The binder covered a surface of probable prefoldin subunit 6 from Trichinella where two helices lay beside a pair of strands and their connecting turn. The helices offered a mixture of charged and nonpolar side chains, while the strands were largely hydrophobic.

Target sequence: MGDSSKQLKERLELEILKLQNIQNDIKKQARVRQQVETQYTENHFALEELNLLTDQTVIYKMIGPVLVKHSLAEAKSTITKRLEFIDQEKKRLDDALENTKNEILTQKDKINSLQSKLSGTTAD

Starting sequence of the 70-residue minibinder: MSRRERAIIIILADLSFQKHEALRDVRIPLKRRGASDDEIARAQSRVSRYFDRLVRRVIREVEEILRRER

In silico complex, binder last:
Amino acid sequence: MGDSSKQLKERLELEILKLQNIQNDIKKQARVRQQVETQYTENHFALEELNLLTDQTVIYKMIGPVLVKHSLAEAKSTITKRLEFIDQEKKRLDDALENTKNEILTQKDKINSLQSKLSGTTAD
Amino acid sequence: MSRRERAIIIILADLSFQKHEALRDVRIPLKRRGASDDEIARAQSRVSRYFDRLVRRVIREVEEILRRER
Repeated sequence: MGDSSKQLKERLELEILKLQNIQNDIKKQARVRQQVETQYTENHFALEELNLLTDQTVIYKMIGPVLVKHSLAEAKSTITKRLEFIDQEKKRLDDALENTKNEILTQKDKINSLQSKLSGTTAD
Repeated sequence: MSRRERAIIIILADLSFQKHEALRDVRIPLKRRGASDDEIARAQSRVSRYFDRLVRRVIREVEEILRRER
């Protein structure tokens, strides 16, 4: 009966498309992870530079198109809190990447199983 | 490192973070509505151009402030 073999072929095609979507997702996740890492490096370097300054140094911040005065202590506090937030984002993204890697493995196993069934069905 | 260079580096790190927040804030609601990747990219491009203009301004504005403080 050709309907069973046709149903397996249709199912296999759908699972391959799903794999392609998951593979695109992991590529997007990796790009975001790299952007977050760049943010960490930039802010860590800025904090190192702030730590070299004296308490009397005036810092500037861009708010819209305007530079305004900003205290050294407030700038250090802001960047420190920002680095903590970025670390949490890195952990969240690393967990998501691991979950997506596991989805890829599971999907590949599902596709291999369907391919085996299709080979057996067509032999009959 | 000069006083000018250090000031610029600190300001640019803050702007870079603001830019990434703004890009995320534009992407999230568009993706939630089912917008295409092209629609999201166009919206994010407008945000990126705004921040690129601010980055180019930083050098000029820092020089103006240091001149006034002499």

The binder's first helix lay along the target's helices and reached the strands; its second lay mainly over the strands and turn. Each step edited the baseline, meaning the best design so far. All structures and outcomes were computed rather than measured, and real binding may differ.

## Step 1: Leu54Val

Leu54Val shortened a second-helix side chain that rested against Gly64 and Pro65 in the target's turn. With valine swapped in, the design ended up a far weaker predicted binder. No reliable pose emerged, and the edit was dropped. Valine's shorter reach or lower helix propensity may have mattered in this starting sequence.

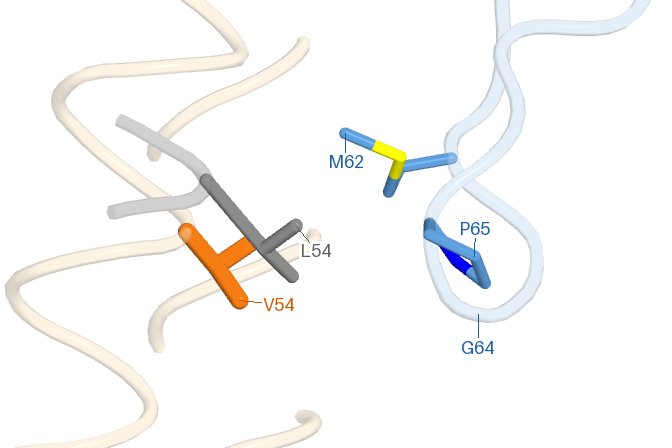
Leu54Val, with the old side chain in gray, the new one in orange, and target Met62, Gly64 and Pro65 in blue. These views use one predicted model apiece and draw its polar contacts as dashes; only those that persist from model to model count as bonds in the text.

## Step 2: Ile10Val, Phe17Leu and Ile65Val

These edits trimmed three nonpolar side chains. Binder Ile10 had touched target Leu50 and Ile59, binder Phe17 target Arg82, Phe85 and Ile86, and binder Ile65 target Tyr60 and Leu67. When introduced together, the edits severely impaired predicted binding and were discarded. The binder could not be placed with confidence, possibly because too much hydrophobic contact was removed at once.

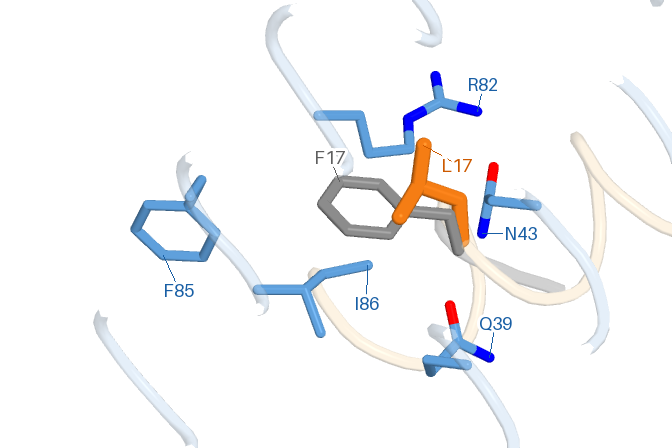
Phe17Leu, overlaid on the baseline pose, with target Arg82, Phe85 and Ile86.

## Step 3: Ile9Leu

Ile9Leu moved the branch point of a first-helix side chain lying against target Phe45. Predicted binding stayed about where it was. Leucine kept that contact and also reached target Ala46, apparently too small an addition to matter, so the baseline stood.

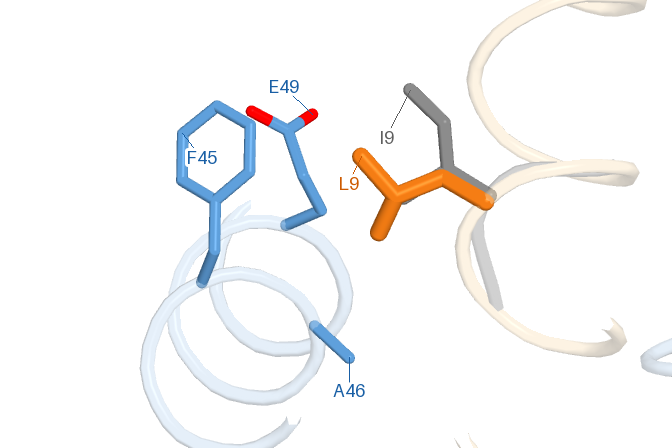
Ile9Leu beside target Phe45, Ala46 and Glu49.

## Step 4: Ala13Phe, Leu15Phe and Ser16Thr

In the binder's first helix, Ala13 had touched target Glu42, Leu15 had touched target Met62, and Ser16 had hydrogen-bonded to target Gln39 and Glu42. The effect of enlarging all three was a much looser predicted hold. With no dependable pose, crowding by the new rings was only a plausible explanation. None was kept.

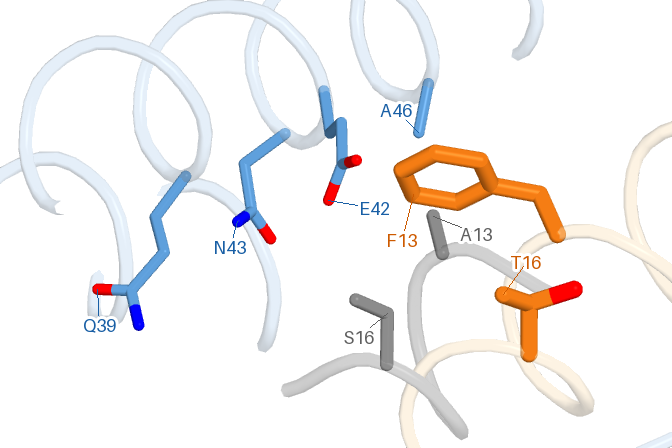
Ala13Phe and Ser16Thr with target Gln39, Glu42, Asn43 and Ala46.

## Step 5: Ser16Arg, Glu21Gln and Glu61Gln

These edits added a positive charge and removed two negative ones. Binder Ser16 had bonded to target Gln39 and Glu42, binder Glu21 had no steady partner, and binder Glu61 had leaned on target Leu67. The mutant was predicted to be strongly affinity-enhancing and became the baseline.

Its Arg16 formed a salt bridge with target Glu42, its Gln21 met target Phe85, and its Gln61 hydrogen-bonded to the backbone of target Pro65 and Leu67. Glutamine can donate a hydrogen bond where charged glutamate cannot, which probably suited the strand's backbone, although no single edit could be credited.

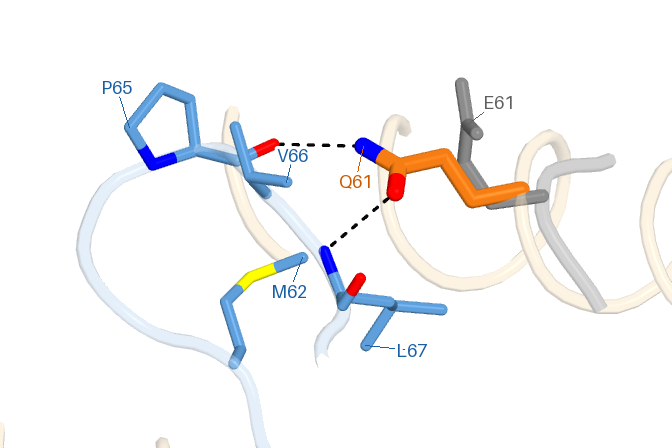
Glu61Gln with target Met62, Pro65, Val66 and Leu67.

## Step 6: Arg4Glu

Arg4Glu reversed the charge of a first-helix residue with no lasting target contact. With this swap, the design ended up a weaker predicted binder and was set aside. Glutamate found no steady partner either, so the contacts did not explain the loss.

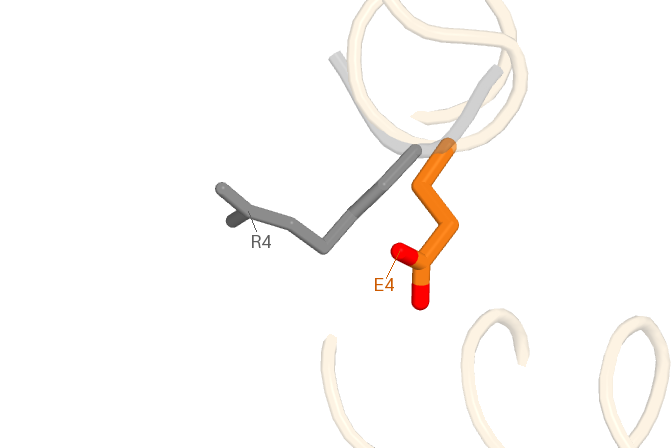
Arg4Glu, with no target residue near enough to be drawn.

## Step 7: Ile9Leu and His20Arg

Ile9Leu returned alongside His20Arg. Binder Ile9 had rested on target Phe45, while binder His20 only grazed target Gln35 and Val36. Introduced into this baseline, the pair improved predicted binding, and both were carried forward.

Leucine again added target Ala46, and arginine lay against target Gln39 and formed a salt bridge with target Glu89. Because Ile9Leu alone had been neutral in the starting design, the arginine was the likelier source of the gain.

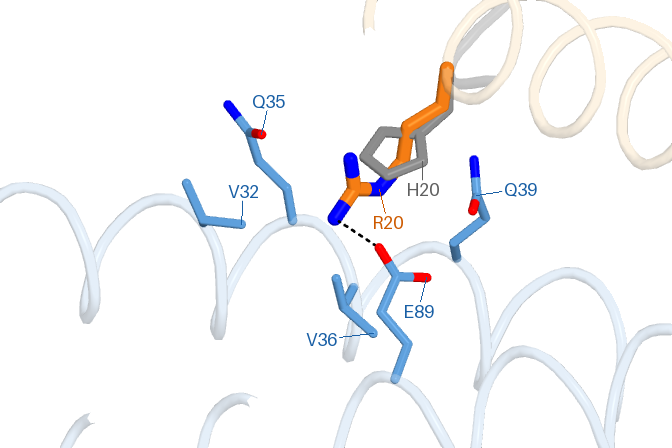
His20Arg with target Gln35, Val36, Gln39 and Glu89.

## Step 8: Phe17Val, Arg57Gln and Val62Thr

Binder Phe17 had nestled against target Arg82, Phe85 and Ile86; binder Arg57 had bonded to the backbone of target Pro65; and binder Val62 had brushed target Leu67. Predicted binding went down sharply with the three edits, which were rejected. No trustworthy pose remained. As in step 2, loss of the aromatic ring was a suspect, but was not isolated.

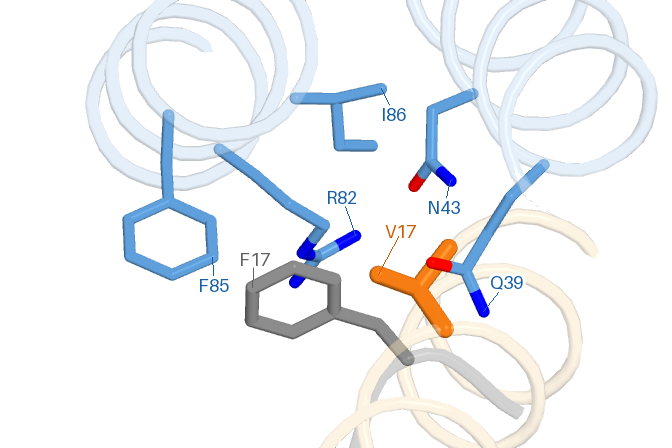
Phe17Val, overlaid on the baseline pose, with target Arg82, Phe85 and Ile86.

## Step 9: Ala13Ile, Arg16Ala and Ile65Tyr

Binder Ala13 and Arg16 had both engaged target Glu42, while binder Ile65 covered target Tyr60 and Leu67. The combined change loosened the modelled hold and was not kept.

Isoleucine added contacts with target Asn43 and Ala46, and tyrosine bonded to the backbone of target Leu67. However, the salt bridge to target Glu42 vanished, and binder Leu9 and Ile10 lost some packing. These losses may have outweighed the additions.

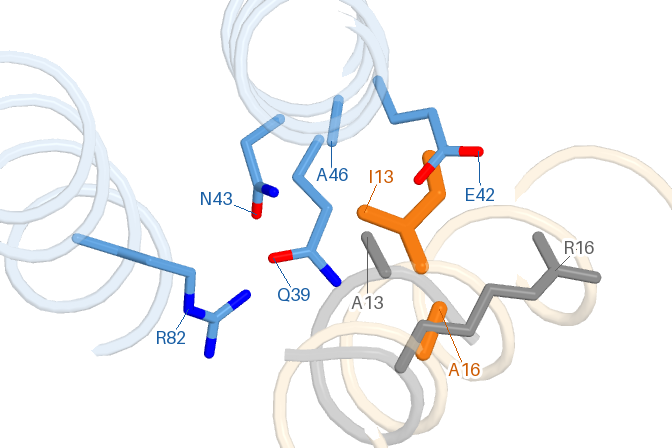
Ala13Ile and Arg16Ala with target Gln39, Glu42, Asn43 and Ala46.

## Step 10: Gln61Trp and Ile65Leu

Both edits lay in the binder's second helix, where Gln61 had bonded to the backbone of target Pro65 and Leu67, and Ile65 had touched target Tyr60 and Leu67. The prediction classed the mutant as affinity-reducing, and the baseline stood. Leucine kept the old partners, while tryptophan spread over target Pro65, Val66 and Leu67 without hydrogen bonds. Extra bulk was probably a poor substitute for them.

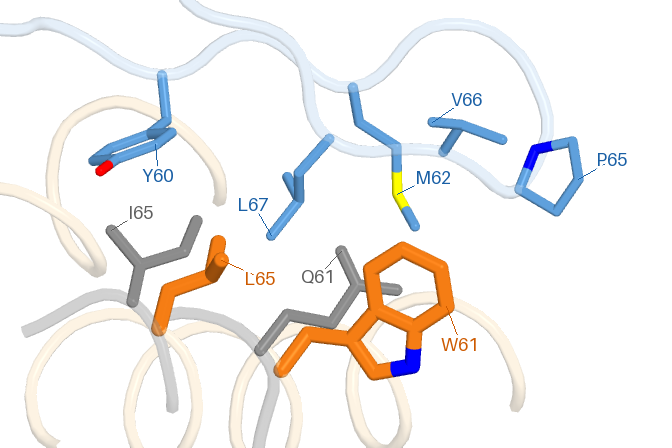
Gln61Trp and Ile65Leu with target Tyr60, Pro65, Val66 and Leu67.

## Step 11: Asp14Thr

Asp14Thr replaced a first-helix residue that lay against target Arg82 and formed a salt bridge with it. With threonine in place, the design ended up a far weaker predicted binder and was discarded. Its placement was uncertain. Threonine branches close to the backbone, which may have strained the helix or fitted poorly beside the arginine.

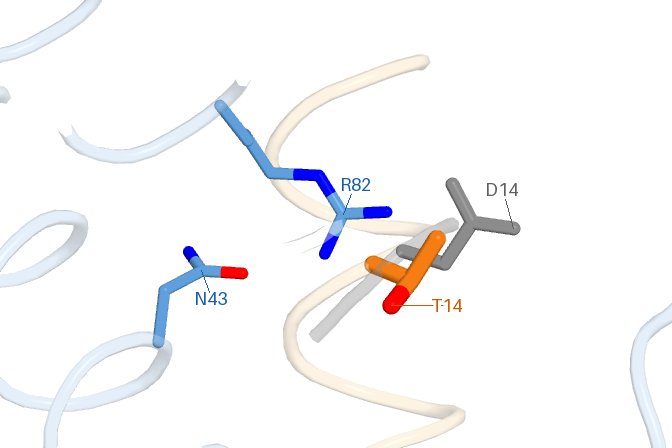
Asp14Thr, overlaid on the baseline pose, with target Asn43 and Arg82.

## Step 12: Val58Ile

Val58Ile added one carbon to a second-helix side chain touching target Met62. When introduced, it had essentially no effect on predicted binding and was not adopted. Isoleucine also reached target Leu67, but binder Ile11 lost contact with target Tyr60, perhaps an even trade.

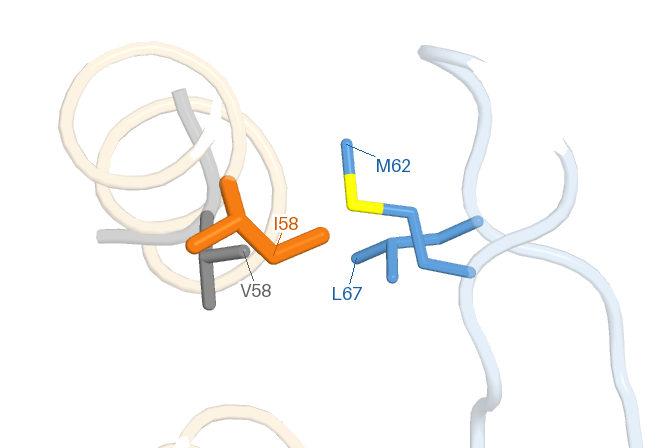
Val58Ile with target Met62 and Leu67.

## Step 13: Asp14Glu and Leu54Val

Asp14Glu lengthened the partner of target Arg82, and Leu54Val shortened a residue that by then touched target Met62 and Pro65. Predicted binding stayed roughly level, and neither was kept.

Glutamate touched target Arg82 without a salt bridge, valine only skimmed target Met62, and binder Gln21 gained a hydrogen bond to target Glu89. Leu54Val had been very costly in step 1; the contacts acquired since, or the accompanying edit, may have cushioned it here.

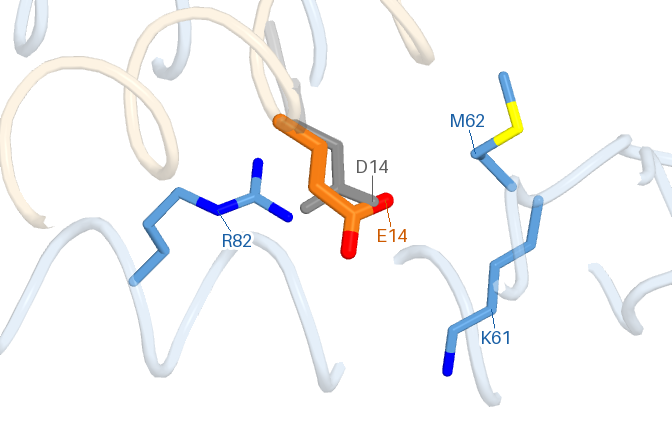
Asp14Glu with target Lys61, Met62 and Arg82.

## Step 14: Leu9Phe and Arg57Leu

Binder Leu9 had rested on target Phe45 and Ala46, and binder Arg57 had both touched and hydrogen-bonded to target Pro65. The two edits left the predicted hold neither clearly tighter nor looser, and the baseline remained. Phenylalanine added target Glu42, while leucine stayed against the proline without the bond. Both positions seemed tolerant, though opposing effects could have cancelled.

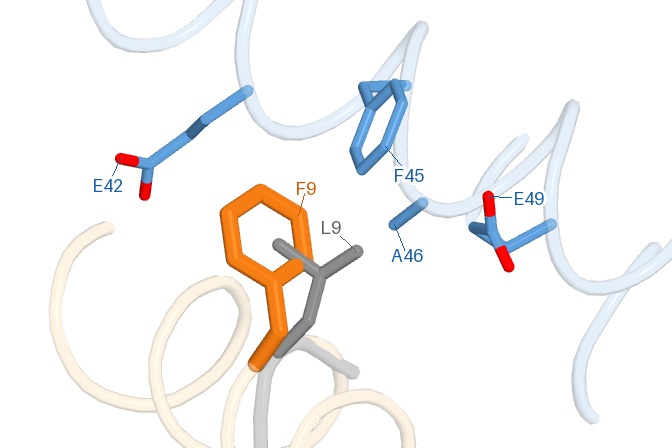
Leu9Phe with target Glu42, Phe45, Ala46 and Glu49.

## Step 15: Met1Phe, Ala13Leu and Val62Ser

The binder's terminal Met1 had lain on target Phe45 and Glu49, its Ala13 on target Glu42, and its Val62 just within reach of target Leu67. The triple mutant was predicted to be strongly affinity-reducing and was dropped. It gave no convincing pose. This third loss involving a larger residue at binder position 13 suggested limited room there, although other edits always accompanied it.

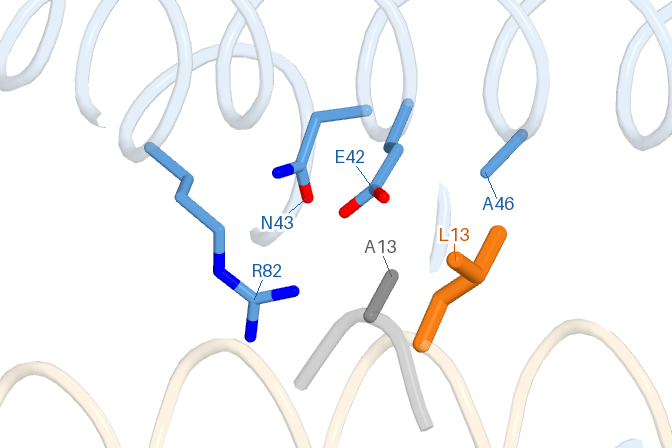
Ala13Leu with target Glu42, Asn43, Ala46 and Arg82.

## Step 16: Arg57Met

Arg57Met removed the charge from the second-helix residue bonded to the backbone of target Pro65. With methionine swapped in, the design was predicted to bind much like the baseline, which was retained. Methionine still lay against the proline, suggesting that the charge and hydrogen bond were dispensable.

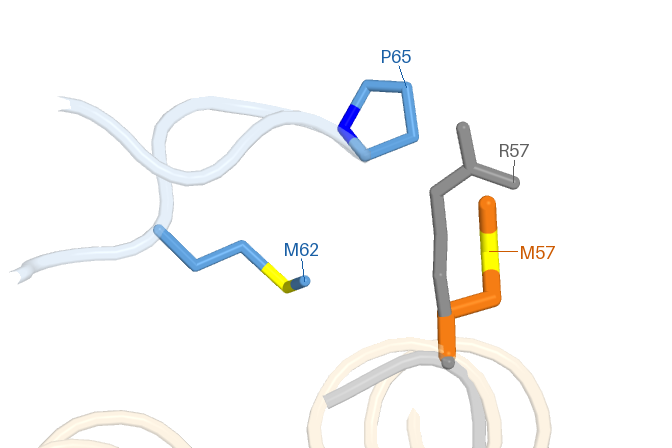
Arg57Met with target Met62 and Pro65.

## Step 17: Ala7Leu

Ala7Leu enlarged a first-helix residue that had made no consistent contact. Introduced alone, it improved predicted binding and entered the baseline.

Leucine reached target Ile59 and Tyr60, probably burying nonpolar surface beyond alanine's reach. Among other shifts, binder Arg3 gained a hydrogen bond to the backbone of target Val58, while binder Ile10 lost target Ile59 and binder Glu69 lost its bond to target Tyr60.

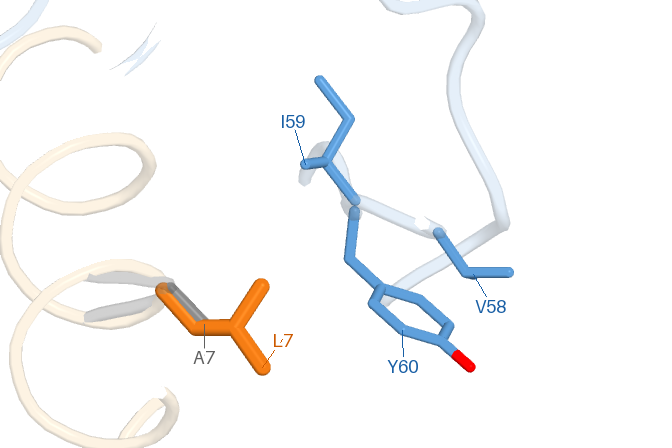
Ala7Leu with target Val58, Ile59 and Tyr60.

## Step 18: Ala13His, Gln61Phe and Glu69Leu

Binder Ala13 had sat against target Glu42, binder Gln61 had bonded to the backbone of target Pro65 and Leu67, and binder Glu69 had scarcely reached target Tyr60. Predicted binding fell steeply with these edits, and none was kept. The pose was unresolved, but crowding by histidine and phenylalanine's inability to replace the hydrogen bonds were both plausible causes.

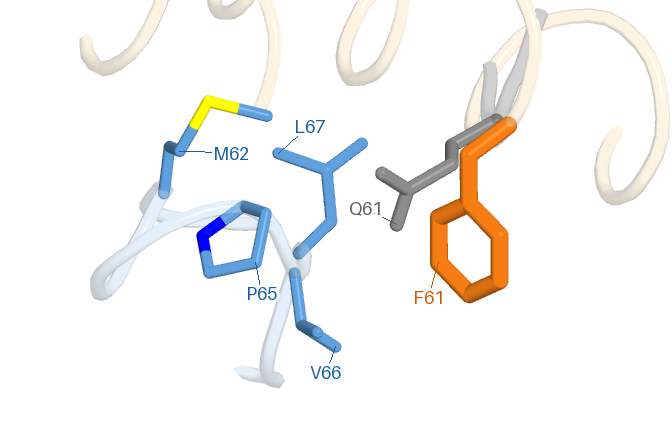
Gln61Phe, overlaid on the baseline pose, with target Pro65, Val66 and Leu67.

## Step 19: Asp14Asn

Asp14Asn neutralized the binder's salt-bridge partner for target Arg82 while preserving its shape. The change made the predicted hold neither appreciably tighter nor looser and was not adopted. Asparagine lay against the arginine and hydrogen-bonded to it. Together with step 13, this suggested that threonine's shape, more than its lack of charge, explained step 11.

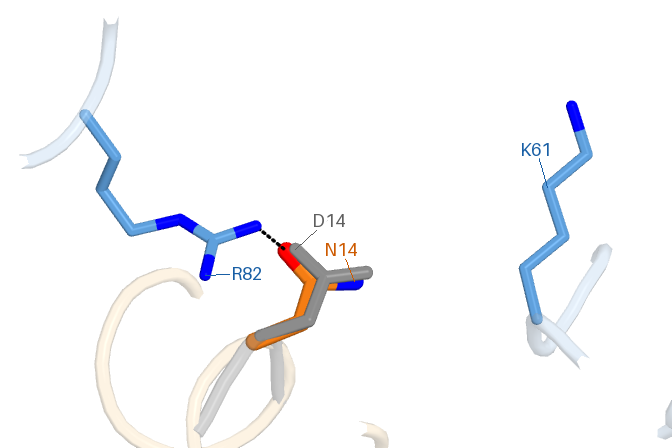
Asp14Asn with target Lys61 and Arg82.

## The final design

The best design came from step 17 and was predicted to bind far better than the start. It carried Ala7Leu, Ile9Leu, Ser16Arg, His20Arg, Glu21Gln and Glu61Gln.

Final sequence: MSRRERLILIILADLRFQKRQALRDVRIPLKRRGASDDEIARAQSRVSRYFDRLVRRVIRQVEEILRRER

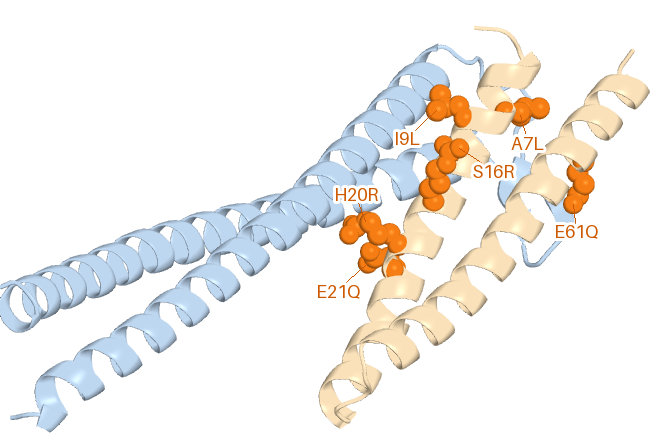
The final complex, with the target in pale blue, the binder in pale orange, and side chains that differ from the start as orange spheres.

Against the target's helices, the predictions favored binder arginines at 16 and 20, paired with target Glu42 and Glu89, and binder Phe17 and Gln21 against target Phe85. Binder position 9 accepted several large nonpolar residues, while position 14 accepted aspartate, asparagine or, in a paired edit, glutamate beside target Arg82.

Over the strands and adjoining loop, they favored nonpolar side chains at binder positions 7, 11, 15, 54, 58 and 65, covering target Ile59, Tyr60, Met62 and Leu67, with glutamine at binder position 61 to hydrogen-bond to the target's backbone. Binder position 57 needed no charge.

On the evidence of single edits, the predictions disfavored threonine at binder position 14, glutamate at 4 and, in the starting sequence, valine at 54. Less certainly, because these edits came in groups, they disfavored shrinking binder Phe17, making binder Gln61 aromatic, or replacing binder Ala13 with a bulky side chain.